Engineer: The target is the putative ribosomal protein YlxQ from Acidaminococcaceae: MNNDRSVIFALGLAQKAGKIASGDFAVKAALKGGKVKLLIIASDASDNSKKDIYYVAGLYSVKTIEILDREQLGMAIGKAKRTAVAVLDANFANMMKV

The starting binder is a nanobody: EVQLVESGGGVVQPGRSLRLSCAASGFTDIFYFISWVRQAPGKGLEWIGDIFFFGFTFYNPSLKSLVTISRDDSTNTLYLQMNSLRAEDTAIYYCAKPRGGEPLDFDLWGKGTLVTVSS

Structure prediction before any mutation:
């Protein structure tokens, strides 16, 4: 179930629509606010980072997937390397077919 | 009216390089997702690669070392750079707008530009 192209496509649209949070502070704020519909973690994130992200995602009952590396994830939303990206809209999350 | 027009095709010797252009017009937004595809004589469509809204590129693994896709947002033009051309690269080359993230599912096509690689 490798959907790299669908994920990159949907991330670009979501970023243009203002439905992405990225960066530690923004992701944390979005999780706390109950706005996150899907959390994406880069496949090359460290084991400790993945552990932290899965723990936090579990606290807020947020579906988390691993796809793309940090460089690809950042590029998909027009940013530098990103360990994680939060999708804030269910329609965009559904376009990713995960 | 939304249009994609390819150019830059022609006859080229094996081992040479060639850059194709795709002129985009009539779009209200910068293209997020454009593909280069080709069709060799007697064959089906072959996906070459994509370029996304923020310049992210995604390539067919078998062609990754031979091609580069880029864009110039100031002129609304996309490029396909092809290196070390071989006879099997003879094809009609298209730029196309994907309907979504699925390969080879397009809702807008250019007319194509013919590349002939001949020794």
């Amino acid at each position: 179930m490798n959907n790299d192209r669908s994920v990159i496509f949907a991330l670009g649209l979501a970023q243009k629509a203002g439905k992405i949070a990225s960066g530690d502070f923004a992701v944390k704020a979005a999780l706390k606010g109950g706005k996150v519909k899907l959390l994406i973690i880069a496949s090359d994130a460290s084991d400790n980072s993945k552990k932290d992200i899965y723990y936090v995602a579990g606290l807020y009952s947020v579906k988390t997937i691993e796809i793309l590396d940090r460089e690809q994830l950042g590029m998909a939303i027009g940013k530098a390397k990103r360990t994680a990206v939060a999708v804030l809209d269910a329609n965009f999350a559904n376009m990713m077919k995960v | 009216e939304v249009q994609l027009v390819e150019s830059g095709g022609g006859v080229v010797q094996p081992g040479r390089s060639l850059r194709l252009s795709c002129a985009a017009s009539g779009f209200t937004d910068i293209f997020y997702f454009i593909s280069w595809v080709r069709q060799a004589p007697g064959k089906g469509l072959e996906w070459i690669g994509d370029i996304f809204f923020f310049g992210f590129t995604f390539y067919n693994p078998s062609l990754k070392s031979l091609v580069t896709i880029s864009r110039d947002d100031s002129t609304n033009t996309l490029y396909l750079q092809m290196n070390s051309l071989r006879a099997e690269d003879t094809a009609i080359y298209y730029c196309a707008k994907p309907r979504g993230g699925e390969p080879l599912d397009f809702d807008l096509w250019g007319k194509g530009t013919l590349v002939t690689v001949s020794s």

Which part of the target matters here?

Analyst: The site is mostly helical, comprising target Arg5, Ser6, Ile8, Phe9, Gly12, Leu13, Gln15, Lys16, Gln72, Met75, Ala76 and Ile77, plus Gly78 in a loop. Numbering is sequential along each chain, with no antibody scheme. All structures and effects on binding come from computational predictions rather than measurements.

Engineer: What does p.Phe52Leu do in the binder's CDR2 loop?

Analyst: The starting design has no reliable placement on the target, so Phe52 has no assignable contacts. The mutant ranks worse. Its placement is also uncertain, leaving the drop unexplained, and the start remains the running best.

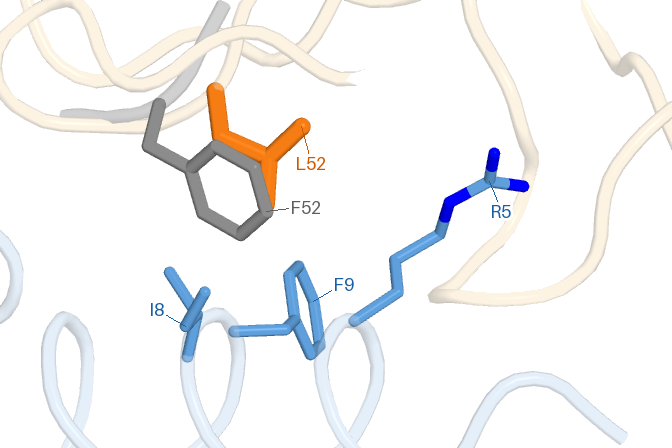
The p.Phe52Leu mutation, with the old side chain gray, the new one orange, and target Arg5, Ile8 and Phe9 blue. Dashes in these pictures mark polar contacts in a single prediction; a bond that most other predictions lack is treated as absent in the text.

Engineer: And p.Gly100Leu, adding a side chain in CDR3?

Analyst: Gly100 likewise has no known partners. Computed binding stays about level, the nanobody still finds no definite position, and the mutation is set aside.

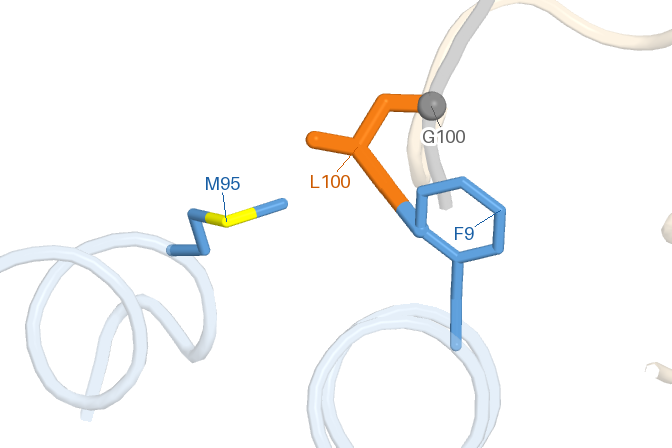
The p.Gly100Leu mutation with target Phe9 and Met95.

Engineer: What about p.Leu104Phe in the same loop?

Analyst: Leu104's contacts are equally uncertain. This mutant ranks about the same as the start. The ring brings no dependable docking and is not kept.

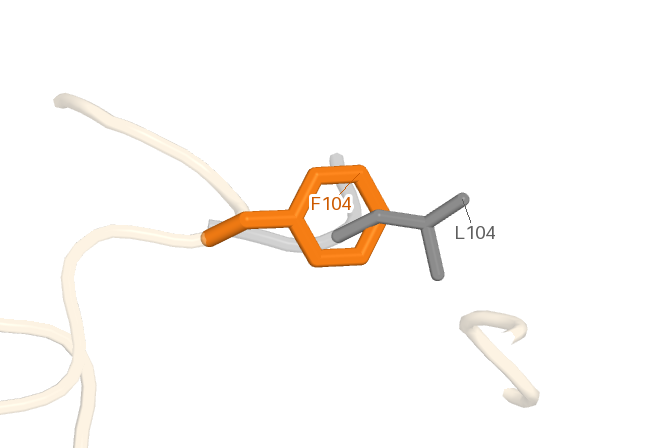
The p.Leu104Phe mutation, with no target residue near enough to draw.

Engineer: Back in CDR2, how does p.Phe53Leu fare?

Analyst: Phe53 has no trustworthy contacts either. The mutant outperforms the start in silico and becomes the running best. The nanobody now adopts a credible pose, with Leu53 against target Gly12. Glycine leaves the helix backbone exposed, and leucine may fit that spot more easily than a bulky ring.

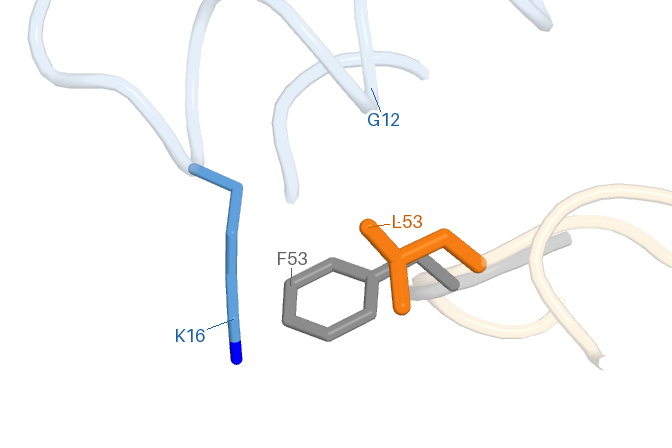
The p.Phe53Leu mutation with target Gly12 and Lys16.

Engineer: With Leu53 in place, what happens with p.Phe56Asn and p.Phe58Ala together?

Analyst: In CDR2, Phe56 rests on target Ile8, Gln72 and Met75, and Phe58 on Arg5 and Ile8. Predicted binding is essentially unchanged, so neither mutation is kept. Asn56 touches target Ile8, Met75 and Ala76 and hydrogen-bonds to the backbone of Gln72 and Ala76, while Ala58 makes no lasting contact.

Elsewhere, binder Asp29 gains a salt bridge to target Lys16, and the backbones of binder Gly101 and Glu102 hydrogen-bond to Arg5. Binder Tyr32 loses target Phe9, and Trp47 loses Arg5. Polar gains may offset the lost packing.

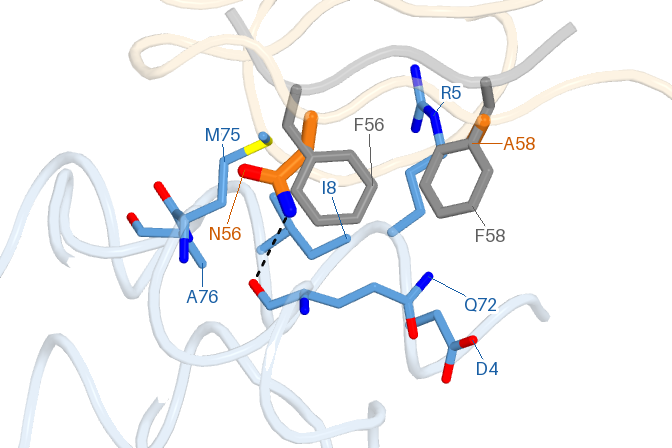
The p.Phe56Asn and p.Phe58Ala mutations with target Arg5, Ile8, Gln72, Met75 and Ala76.

Engineer: And p.Phe56Leu alone, replacing that ring on target Ile8, Gln72 and Met75?

Analyst: Computed binding goes down, so Phe56 stays. Leucine reaches the same residues, although a salt bridge between binder Glu102 and target Lys97 disappears. Perhaps leucine offers less surface than phenylalanine without asparagine's compensating hydrogen bonds.

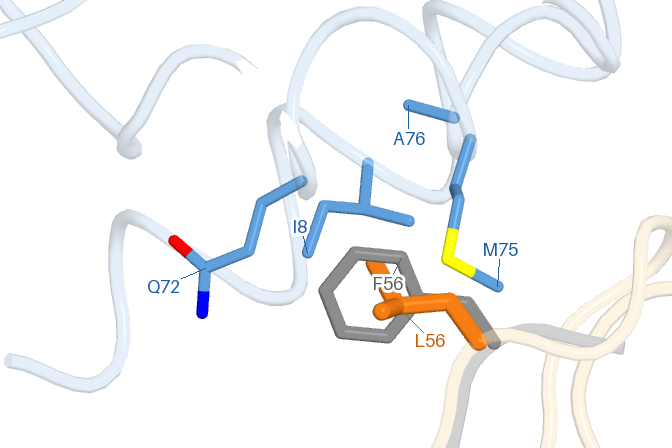
The p.Phe56Leu mutation with target Ile8, Gln72, Met75 and Ala76.

Engineer: What comes of pairing p.Phe54Val with p.Phe58Arg?

Analyst: CDR2's Phe54 lies across target Gly12, Gln15, Ile77 and Gly78, while Phe58 meets Arg5 and Ile8. The mutant ranks far worse and is dropped. It has no reliable pose. Valine may be too short to span that surface, and arginine may repel target Arg5, but their effects cannot be separated.

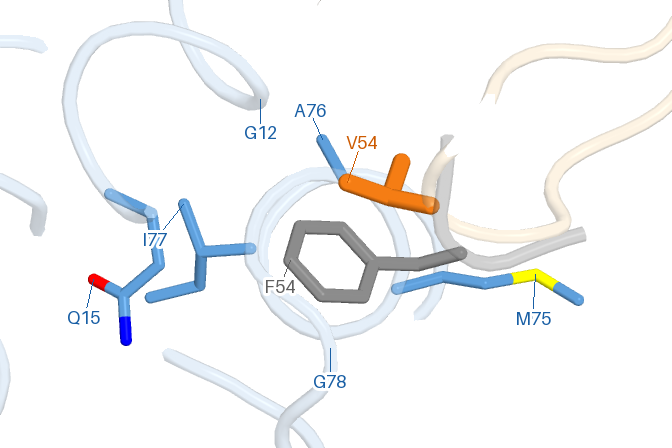
The p.Phe54Val mutation laid onto the earlier design's pose, with target Gly12, Gln15, Ile77 and Gly78.

Engineer: How about p.Leu53Lys with p.Pro103Ile?

Analyst: Leu53 sits against target Gly12, and CDR3's Pro103 against Arg5. The pair is expected to hurt greatly, so the running best stands. The docking becomes uncertain. A positive charge near target Lys16 could be responsible, as could losing proline's restraint on the loop.

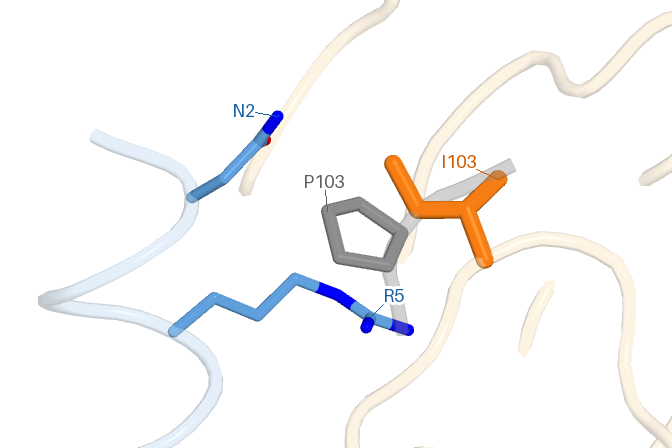
The p.Pro103Ile mutation with target Asn2 and Arg5.

Engineer: What do p.Phe52Trp and p.Phe54Asn do together?

Analyst: Phe52 contacts target Arg5, Ile8 and Phe9, and Phe54 spans Gly12, Gln15, Ile77 and Gly78. This mutant underperforms badly in silico and is discarded. No convincing placement survives. Tryptophan might crowd the helix, or asparagine might supply too little nonpolar surface.

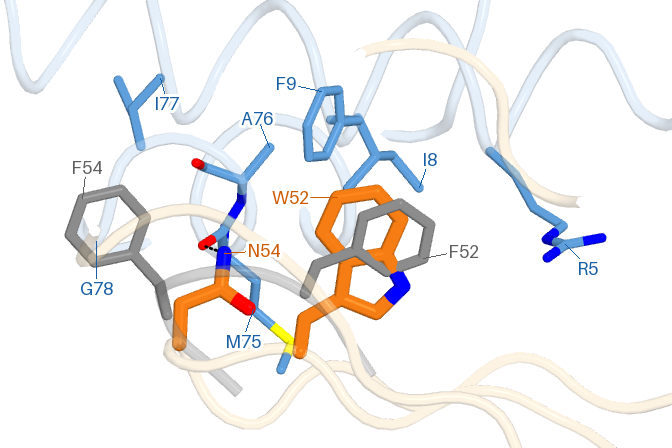
The p.Phe52Trp and p.Phe54Asn mutations with target Arg5, Ile8, Phe9, Ile77 and Gly78.

Engineer: How does p.Gly100Leu behave on the Leu53 background?

Analyst: Here Gly100 just grazes target Phe9. The ranking hardly moves, and glycine stays. Leucine also only brushes Phe9, while binder Tyr32 loses its contact there, so the added bulk seems to find little use.

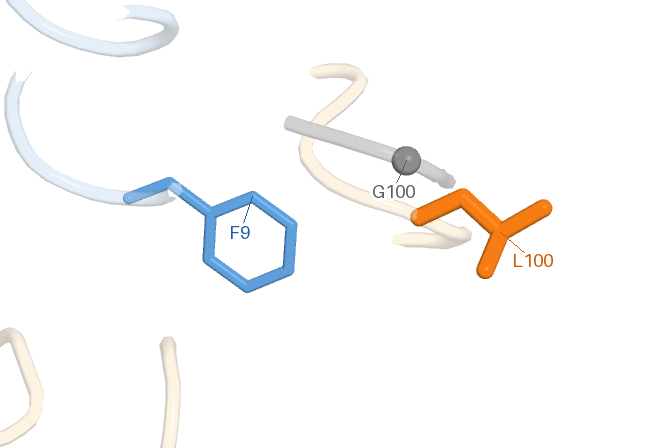
The p.Gly100Leu mutation with target Phe9.

Engineer: In CDR1, what is the effect of p.Asp29Phe?

Analyst: Asp29 has no consistent target contact in the running best. The mutant is predicted to bind far better and takes its place. Phe29 makes no consistent contact either, but binder Phe31 gains target Leu13, and Phe54 gains Lys16 and Ala76. Meanwhile, binder Tyr32 leaves target Phe9 and Leu13, and Phe33 leaves Arg5. The benefit looks indirect, perhaps through a reshaped CDR1, though the contacts do not establish how.

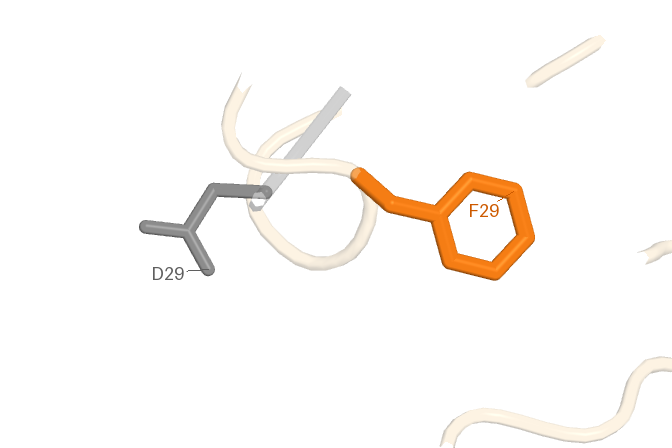
The p.Asp29Phe mutation, with the old binder laid onto the new pose and no target residue near enough to draw.

Engineer: Carrying Phe29 forward, what about p.Leu53Asp?

Analyst: Leu53 now touches target Gly12, Leu13 and Lys16. Computed binding goes down sharply, so leucine stays. Aspartate keeps Gly12 and Lys16 and forms a salt bridge with the latter, but loses Leu13. Binder Phe31 also loses Leu13, and Pro103 loses target Arg5.

The backbone of binder Ile30 gains a hydrogen bond to Lys16, while Phe52 and Phe58 pick up target Arg5 and Asp4, respectively. Nonpolar cover over Gly12 and Leu13 appears to be worth more than these additions, possibly because partly burying a charge is costly.

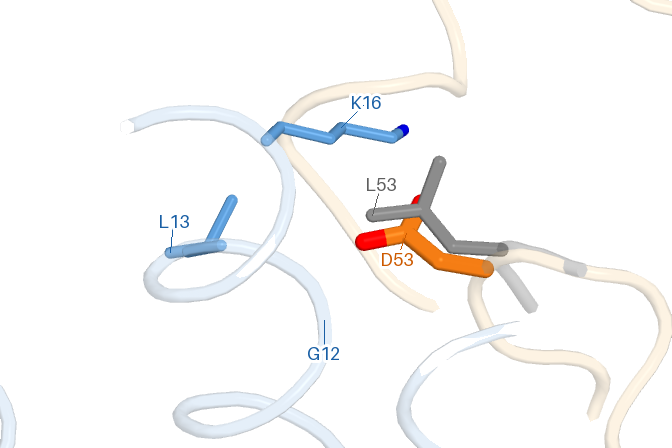
The p.Leu53Asp mutation with target Gly12, Leu13 and Lys16.

Engineer: And p.Phe56Ile combined with p.Pro103Leu?

Analyst: Phe56 covers target Ile8, Gln72, Met75 and Ala76, and Pro103 leans on Arg5. The combination ranks far worse and is not kept. Ile56 loses only Gln72, Leu103 still meets Arg5, and binder Phe33 regains Arg5. Such modest changes do not explain so large a fall, and neither mutation can be singled out.

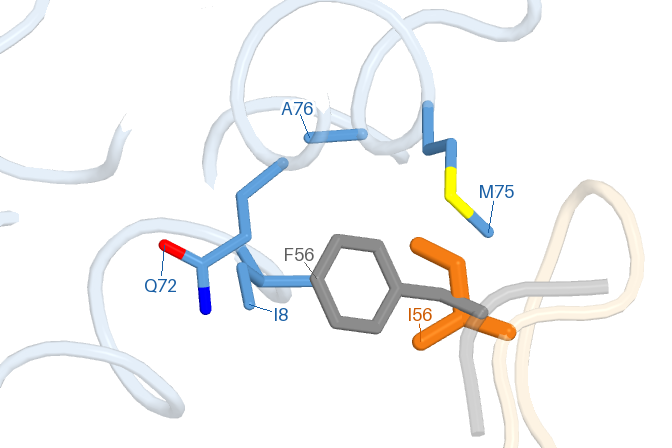
The p.Phe56Ile mutation with target Ile8, Gln72, Met75 and Ala76.

Engineer: What happens in CDR3 with p.Pro98Ala and p.Gly101Pro?

Analyst: Neither original residue holds a stable contact with the target. The pair is expected to help, and this mutant becomes the running best. Ala98 stays out of contact, whereas Pro101 nestles against target Arg5, Ser6 and Phe9, with a backbone hydrogen bond to Arg5. Binder Phe31 also gains target Lys16, and Phe33 gains Arg5. Proline may stiffen the loop while adding surface, but freeing the backbone at position 98 could matter too.

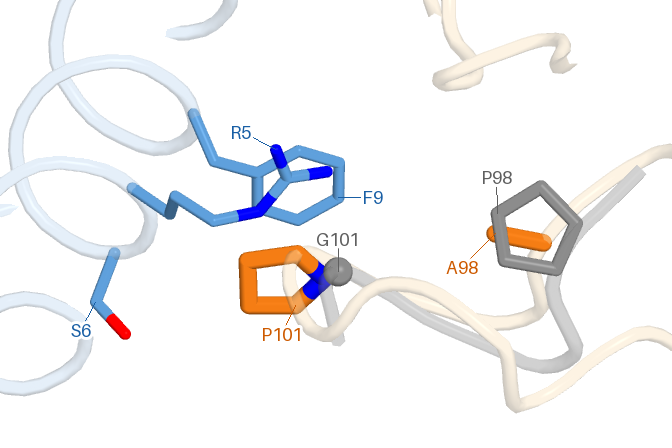
The p.Pro98Ala and p.Gly101Pro mutations with target Arg5, Ser6 and Phe9.

Engineer: On that design, how do p.Leu53Asn and p.Phe54Lys fare?

Analyst: Leu53 contacts target Gly12, Leu13 and Lys16, and Phe54 reaches Gly12, Gln15, Lys16, Ala76, Ile77 and Gly78. The mutant is predicted to bind far worse and is dropped. Asn53 instead hydrogen-bonds to the backbone of target Met75 and Ala76, and Lys54 touches only Met75. Binder Phe31 and Phe52 lose target Leu13, and Phe58 loses Ile8. The polar pair apparently shifts the loop off its hydrophobic seat.

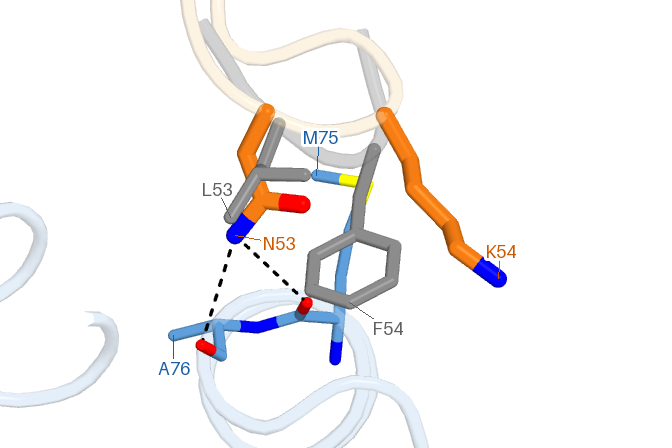
The p.Leu53Asn and p.Phe54Lys mutations with target Met75 and Ala76, the old binder laid onto the new pose.

Engineer: What does p.Phe31Leu do in CDR1?

Analyst: Phe31 lies against target Leu13 and Lys16. Computed binding holds roughly steady, and the running best is unchanged. Leucine keeps Leu13 but loses Lys16, suggesting that the latter contact adds little.

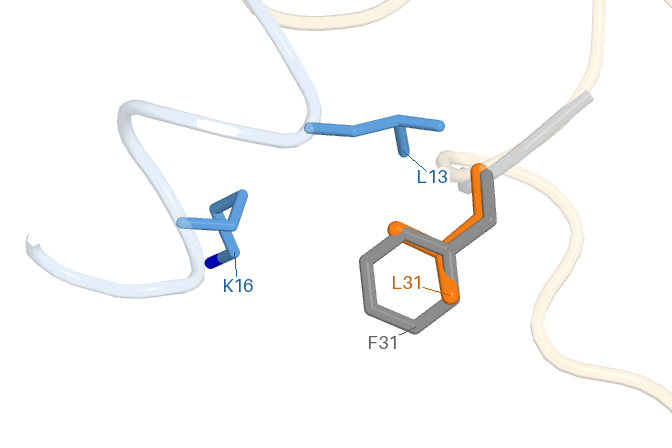
The p.Phe31Leu mutation with target Leu13 and Lys16.

Engineer: Which design ranks best overall?

Analyst: The one carrying p.Asp29Phe, p.Phe53Leu, p.Pro98Ala and p.Gly101Pro. It ranks far better than the start, and its interface is confidently predicted. Its sequence is: EVQLVESGGGVVQPGRSLRLSCAASGFTFIFYFISWVRQAPGKGLEWIGDIFLFGFTFYNPSLKSLVTISRDDSTNTLYLQMNSLRAEDTAIYYCAKARGPEPLDFDLWGKGTLVTVSS

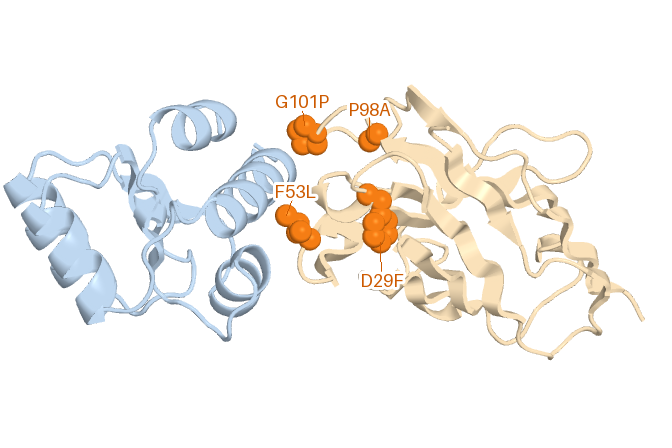
The whole final complex, with the target pale blue, the binder pale orange, and side chains that differ from the start as orange spheres.

Engineer: So what does this target want from a binder?

Analyst: The predictions favor a largely hydrophobic face centered on CDR2. Binder Phe52 covers target Ile8, Phe9 and Leu13, Leu53 fits over Gly12, and Phe54 bridges from that helix to Ile77 and Gly78. Position 53 prefers leucine to phenylalanine or aspartate. Position 56, against target Ile8 and Met75, prefers phenylalanine to leucine, although asparagine is tolerated alongside alanine at 58.

Around that core, either phenylalanine or leucine at binder position 31 serves to cover target Leu13. Target Arg5 forms a salt bridge with binder Asp50 and is surrounded by Phe33, Phe58, Pro101 and Pro103. Loop shape seems to count too, since Phe29 is favored without a lasting contact of its own, and Pro101 is favored together with Ala98.

The predictions argue against trading nonpolar packing for a salt bridge at position 53. They also disfavor lysine or asparagine there, small or polar replacements for Phe54, and replacing Pro103, though those warnings rest only on paired mutations.